# Mutations in a minibinder against human grifin

The starting design is an 83-residue minibinder that lays its fifth strand alongside a strand near the N-terminus of human grifin, pairing backbone to backbone. Its first helix rests against the same target strand, while its middle strands meet the target's C-terminal strand and the loop that follows. All structures and outcomes here are predictions from a structural model, plausible but untested by experiment.

Target sequence: MAVQSKAFCAGGLAPGWKLLVQGHADSGEDRFETNFLLETGDIAFHIKPRFSSATVVGNAFQYGRWGPEQVSSIFPLAPGEPFEIEVSWDAEHFHVYAPEHKVLQFPCRQRPLGATTRVRVLSDHCLAQVELAKRGLSWGDRGY

Starting binder sequence: SLSDEERFELVEKIYELNKDLILKNPGKTIMLEVPDSGKKIKARVKASDGEYLAKLDFTDTLEAAIFIDKDGKIKAILEIPKQ

Modelled complex:
């Protein structure tokens, strides 16, 4: 899978921010994921749609291993169709939304969120937009 | 080629060299100096509530979006591949 976008968050993740990803599911292959990482390479939150099971999976990678998966049967993707995924966070949870759907609420296994400083969006699907935003400050599709 | 850390550091250096120009020109397209280079890069600036977002024509293959807090400090950098 290709890394399509990378972010660095100075001082780590803070509440009130969100990541928006818009793309096109070019196939029914499991070729999209997003990772929120610490400087150490640990993954505070991993999110991956699985077409094979029609599920969205959340997990974390700590202490050299994956933890237990959290699995959602709300699957807002279809092959050949556009998709939109929004990830937001607070002190307790990562929240995953798609249009008209609350997909997943993942408890933070790694505290504090301030230690999570990196974001990577990996996709072999075509992405139309990757945006990091907070209330009142975003680019939108075409401008400023 | 530059590593992720080197690219983020370069974005930070570009911001610090051009900070006054960026913060004084919300709503505008401006040209930024690149450290130790005779080249300039285009940037677009947006502001809301004393915070700023600058989108840089960073490299031949990448744009960089920089989020700047009320104290003029970088809060986040997002790299996006150019089409």
């Amino acid at each position: 899978m290709a890394v399509q976008s990378k972010a660095f968050c100075a001082g780590g993740l803070a509440p009130g921010w969100k990541l928006l990803v818009q793309g096109h599911a070019d196939s029914g292959e499991d070729r999209f994921e997003t990772n929120f990482l610490l400087e150490t390479g640990d993954i505070a939150f991993h999110i991956k749609p699985r077409f094979s099971s029609a599920t969205v999976v959340g997990n974390a990678f700590q202490y050299g291993r994956w933890g237990p998966e959290q699995v959602s049967s709300i699957f807002p993707l279809a092959p050949g169709e556009p998709f939109e995924i929004e990830v937001s966070w607070d002190a307790e949870h990562f929240h995953v939304y798609a249009p008209e759907h609350k997909v997943l609420q993942f408890p933070c296994r790694q505290r504090p969120l301030g230690a999570t400083t990196r974001v990577r969006v990996l996709s072999d699907h075509c992405l139309a937009q990757v945006e990091l935003a907070k209330r009142g400050l975003s680019w939108g599709d075409r401008g400023y | 080629s530059l590593s992720d850390e080197e690219r983020f550091e370069l974005v930070e250096k570009i911001y610090e060299l051009n900070k006054d120009l960026i913060l004084k020109n919300p709503g505008k397209t401006i040209m930024l100096e690149v450290p130790d280079s005779g080249k300039k890069i285009k940037a677009r600036v947006k502001a809301s509530d004393g915070e700023y977002l600058a989108k840089l024509d960073f490299t031949d293959t990448l744009e960089a979006a920089i989020f700047i807090d009320k104290d003029g400090k970088i809060k986040a950098i997002l790299e996006i591949p150019k089409q």

1. The first mutant has lysine in place of Phe8, asparagine in place of Ser48 and aspartate in place of Lys75. The binder's Phe8 lies against target Lys6, Ala7 and Phe8, its Ser48 hydrogen-bonds to the backbone of target Gly136, and its Lys75 pairs through the main chain with target Ala10. The result is a slight predicted gain, and this mutant becomes the current lead. Asp75 keeps the pairing, touches target Trp17 and forms a salt bridge with target Lys134. Asn48 bonds to the backbone of target Arg135, while Lys8 retains only target Phe8. The new charge pair may help, though the mutations are not separated.

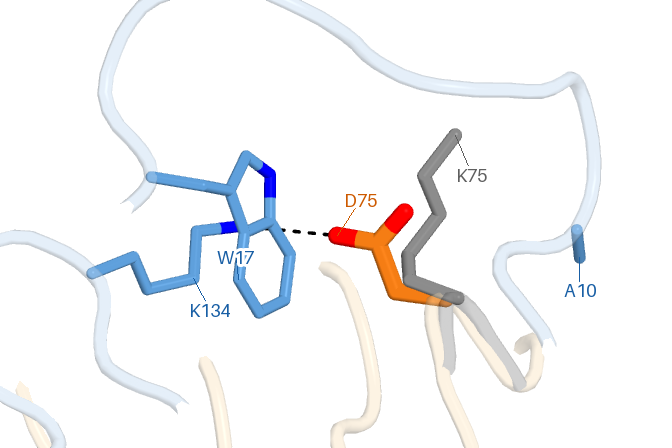
Aspartate in place of Lys75, with the old side chain gray, the new one orange, and target Ala10, Trp17 and Lys134 blue. Dashes in these pictures mark polar contacts in a single prediction; the text goes by what most predictions agree on, which may be fewer bonds.

2. Glutamate goes in place of both Asn48, which contacts target Arg135 and Gly136, and Asp75, which contacts target Ala10, Trp17 and Lys134. The pair is predicted to be tolerated, without benefit, so the lead stays. Glu48 trades the backbone hydrogen bond for contact with target Leu137. Glu75 keeps all of aspartate's partners, suggesting that either acid can serve.

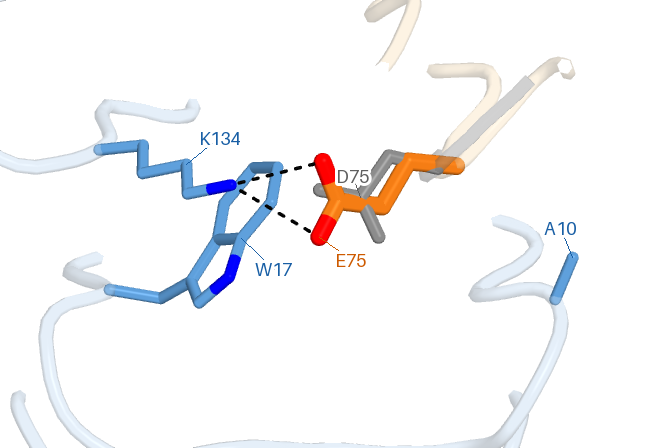
Glutamate in place of Asp75, beside target Ala10, Trp17 and Lys134.

3. Next come tyrosine in place of Leu53 and serine in place of Glu79. Leu53, on the third strand, sits against target Leu137, Ser138 and Trp139, and Glu79 hydrogen-bonds to target Ser5 and Lys6. This is computed to be unfavorable and is not kept. Tyr53 adds a bond to the backbone of target Trp139, but binder Arg44 stops packing against that residue, and Ser79 loses target Ser5. The larger ring may fit the loop less well, although either mutation could be responsible.

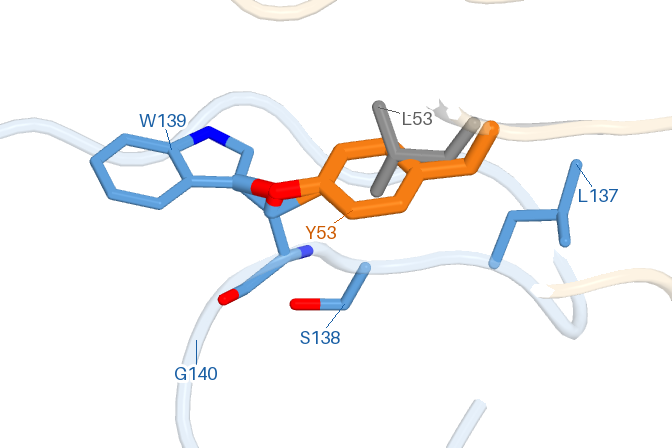
Tyrosine in place of Leu53, with target Leu137, Ser138, Trp139 and Gly140.

4. This mutant carries tryptophan in place of Glu51, leucine in place of Lys55 and tyrosine in place of Phe67. Glu51 forms a salt bridge with target Lys134, Lys55 leans on target Trp139, and Phe67 covers target Trp17, Leu132, Ala133, Lys134 and Leu137. The predicted loss is large, and the lead stands. Trp51 only grazes the target, Leu55 makes no lasting contact, and Tyr67 holds just target Leu132, with a hydrogen bond to its backbone. Giving up a charge pair and so much packing together probably explains the drop.

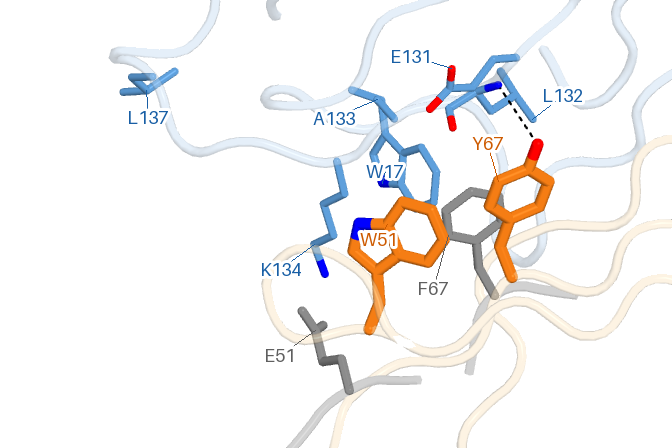
Tyrosine in place of Phe67 and tryptophan in place of Glu51, near target Trp17, Leu132, Lys134 and Leu137.

5. Phenylalanine in place of Lys8 and serine in place of Asn48 restore starting residues, alongside valine in place of Lys55. On the target, the outgoing residues touch Phe8, the Arg135 and Gly136 pair, and Trp139, respectively. The mutant is expected to be a weaker binder and is set aside. The restored residues recover their original contacts and Val55 still reaches target Trp139, but binder Glu5 loses its salt bridge to target Arg118. The contacts point to no single cause.

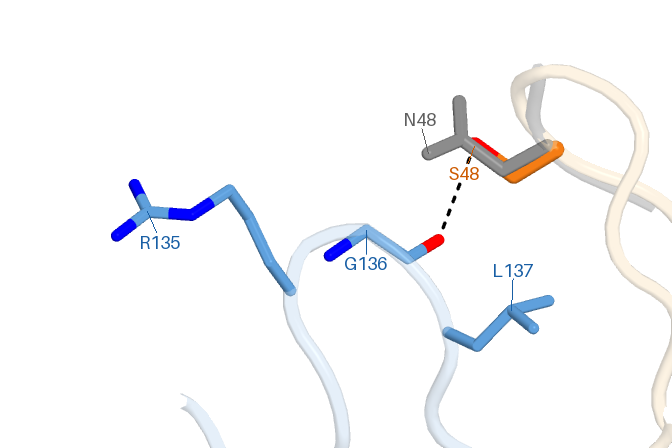
Serine in place of Asn48, beside target Arg135, Gly136 and Leu137.

6. Here we have tryptophan in place of Lys8, isoleucine in place of Tyr52 and valine in place of Ala76. Lys8 rests on target Phe8, Tyr52 brushes target Leu137, and Ala76 sits against target Trp17. The combination is predicted to be severely damaging and is dropped. The binder can no longer be placed reliably on the target, so there are no new contacts to interpret. Crowding by Trp8 or Val76 is possible, but that is conjecture.

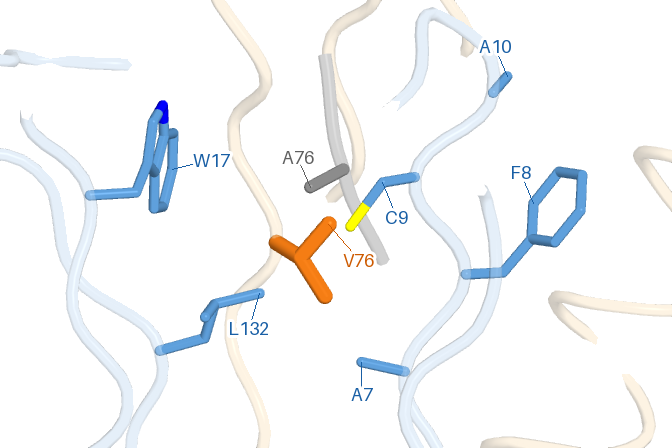
Valine in place of Ala76, with target Ala7 through Ala10, Trp17 and Leu132.

7. The only mutation is isoleucine in place of Glu79, whose backbone bonds to target Ser5 and Lys6. It is computed to be neutral, leaving the lead unchanged. Ile79 keeps the main-chain bond to target Lys6, loses the one to target Ser5 and touches target Phe8. The acidic side chain therefore seems dispensable.

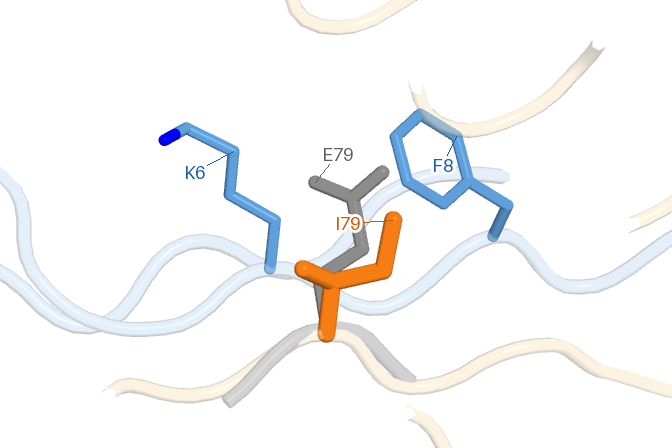
Isoleucine in place of Glu79, next to target Lys6 and Phe8.

8. Glutamate goes in place of Arg44, which lies against target Trp139, and in place of Asp75, the partner of target Ala10, Trp17 and Lys134. There is no appreciable predicted gain or loss, and neither mutation is carried forward. Both new residues keep those contacts. Since position 44 accepts a charge reversal, it probably offers the tryptophan mainly the aliphatic part of its side chain.

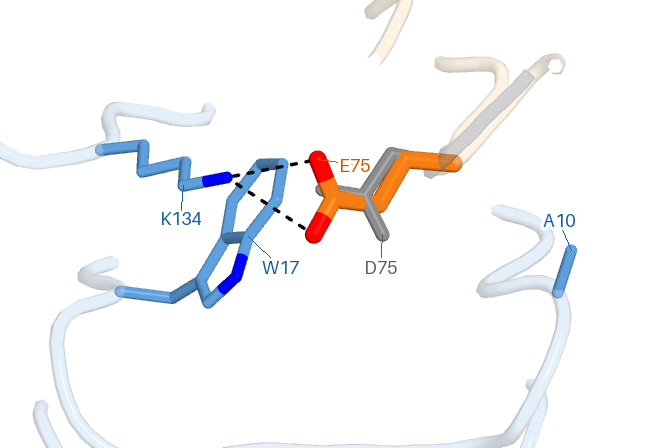
Glutamate in place of Asp75, with target Ala10, Trp17 and Lys134.

9. This mutant puts tyrosine in place of both Lys46 and Glu51, and isoleucine in place of Lys55. Lys46 bonds to the backbone of target Ser138, Glu51 pairs with target Lys134, and Lys55 touches target Trp139. The set is predicted to be tolerated but no better, so the lead remains. Tyr46 now lies against target Trp139 and Arg142, Tyr51 against target Lys134 and Leu137, and Ile55 against target Arg142 and Tyr144. New packing may roughly repay the lost polar interactions.

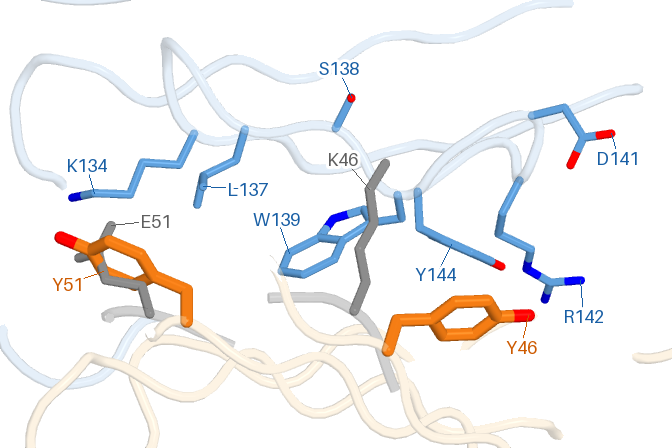
Tyrosines in place of Lys46 and Glu51, among target Lys134, Leu137, Ser138, Trp139 and Arg142.

10. Phenylalanine in place of Ala65 is combined with isoleucine in place of Glu79. Ala65, on the fourth strand, has no consistent target contact, while Glu79 bonds to target Ser5 and Lys6. The pair is predicted to be advantageous and joins the current lead. Phe65 reaches target Trp139, Ile79 keeps its backbone bond to target Lys6, and binder Ile77 and Ile80 pick up target Phe8 and Ser5, respectively. Because Ile79 alone is neutral in mutant 7, the gain probably comes from setting an aromatic ring against the tryptophan, though the mutations could cooperate.

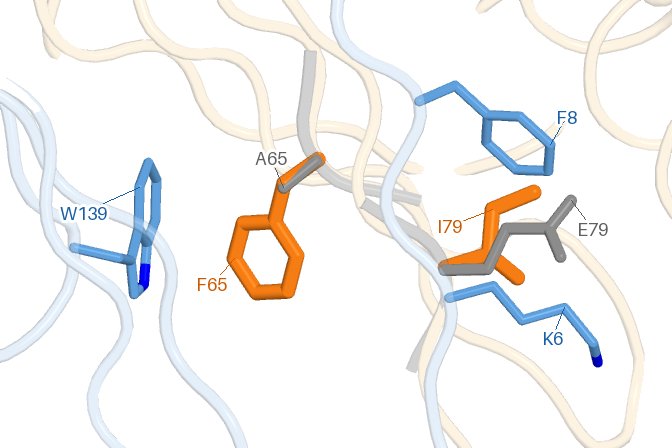
Isoleucine in place of Glu79 and phenylalanine in place of Ala65, with target Lys6, Phe8 and Trp139.

11. Now leucine goes in place of Phe67 and valine in place of Asp75. Phe67 spans the target patch around Trp17 and Leu132, and Asp75 engages target Ala10, Trp17 and Lys134. The outcome is a predicted loss, and the lead holds. Leu67 reaches only target Trp17 and Leu132, while Val75 merely skims the surface, without the salt bridge or backbone bond. Reduced coverage and a loosened strand pairing could both contribute.

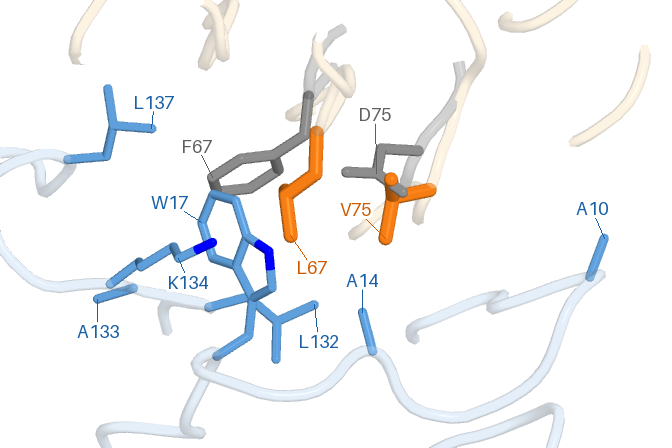
Valine in place of Asp75 and leucine in place of Phe67, near target Ala10, Trp17, Leu132 and Lys134.

12. Phenylalanine in place of Asp75 alters just the residue that meets target Ala10, Trp17 and Lys134. This mutant is expected to be a weaker binder and is not retained. Phe75 preserves the backbone bond and touches both target Trp17 and Lys134, but cannot form a salt bridge. Given that glutamate is tolerated, negative charge appears to be what matters here.

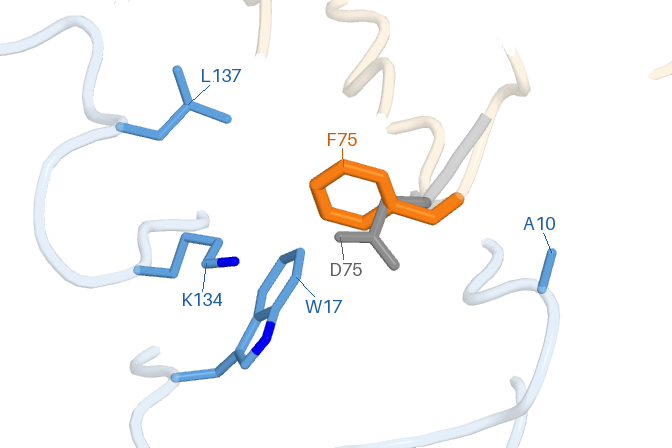
Phenylalanine in place of Asp75, with target Ala10, Trp17, Lys134 and Leu137.

13. Methionine goes in place of Leu53, which nestles against target Leu137, Ser138 and Trp139. The mutation is computed to be slightly unfavorable, so leucine stays. Met53 touches the same residues, but binder Lys46 and Asn48 lose hydrogen bonds to the backbone of target Trp139 and Gly136, respectively. Leucine's compact, branched shape may seat this loop better than a longer side chain, which would also fit the tyrosine in mutant 3.

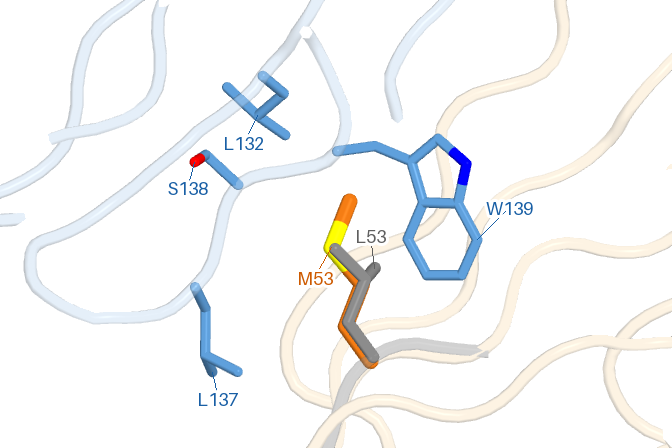
Methionine in place of Leu53, beside target Leu132, Leu137, Ser138 and Trp139.

14. This mutant has glutamine in place of Glu5, the salt-bridge partner of target Arg118, and tyrosine in place of Phe65, which rests on target Trp139. Together they are computed to be neutral, and the lead is unchanged. Gln5 hydrogen-bonds to the same arginine, and Tyr65 still meets the tryptophan. A neutral polar partner and either aromatic ring seem sufficient.

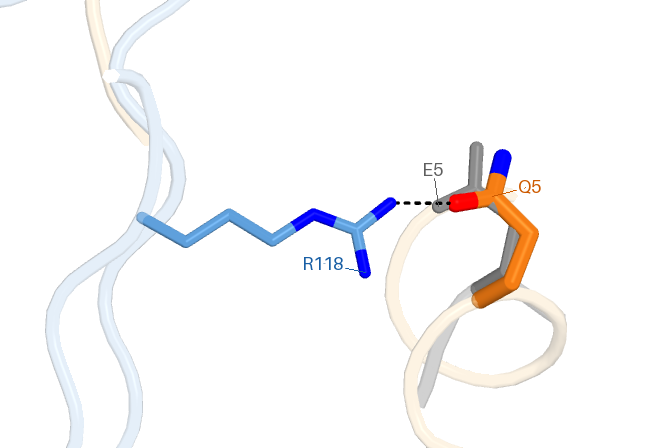
Glutamine in place of Glu5, next to target Arg118.

15. Glutamine goes in place of Arg7, a first-helix residue whose positive charge sits close to that of target Lys6. The mutation is computed to be favorable and enters the current lead. Gln7 hydrogen-bonds to that lysine, and binder Ile79 now packs against it too. The likely reason is that a repulsion has become an attraction, with the neutral amide accepting a bond from the lysine.

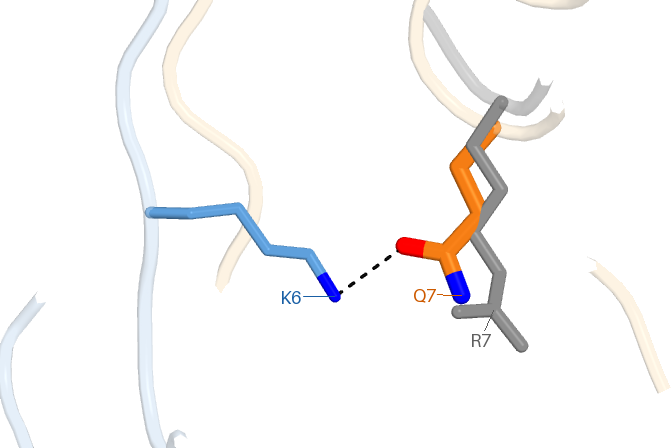
Glutamine in place of Arg7, next to target Lys6.

Mutant 15 is the best design overall, with a confidently modelled interface and a large predicted gain over the start. It carries Lys8, Asn48 and Asp75 from mutant 1, Phe65 and Ile79 from mutant 10, and its own Gln7.

Final binder sequence: SLSDEEQKELVEKIYELNKDLILKNPGKTIMLEVPDSGKKIKARVKANDGEYLAKLDFTDTLEAFIFIDKDGKIDAILIIPKQ

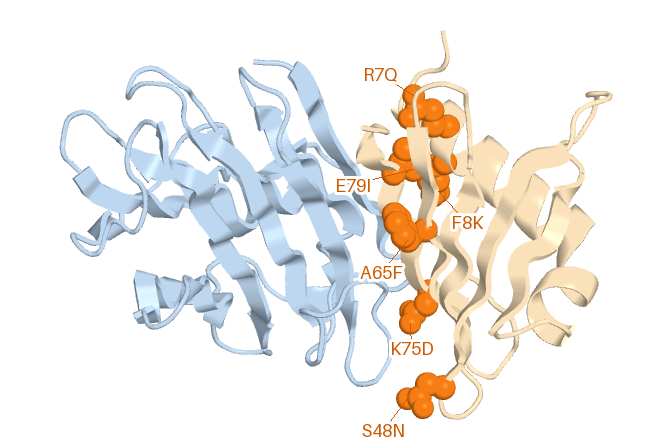
The final complex, with the target pale blue, the binder pale orange and the side chains that differ from the start as orange spheres.

The predictions favor a binder whose positions 75, 77 and 79 pair through the backbone with target Ala10, Phe8 and Lys6. Around that seam, the target's basic residues prefer acidic or neutral polar partners: an acid at binder position 75 for target Lys134, binder Asp4 and Gln7 for target Lys6, and glutamate or glutamine at binder position 5 for target Arg118. For packing, they favor an aromatic ring at binder position 65 against target Trp139, leucine at 53 against the same loop, and probably phenylalanine at 67 over target Trp17 and Leu132. Binder positions 44, 46, 48 and 79 appear more forgiving in their side chains.

The clearest things to avoid in the binder are a positive charge at 7, a hydrophobic residue at 75 and, more mildly, a longer side chain at 53. Replacing Phe67, enlarging Ala76 or putting a bulky ring at 8 also looks risky, although those predicted losses come only from mutants with several changes.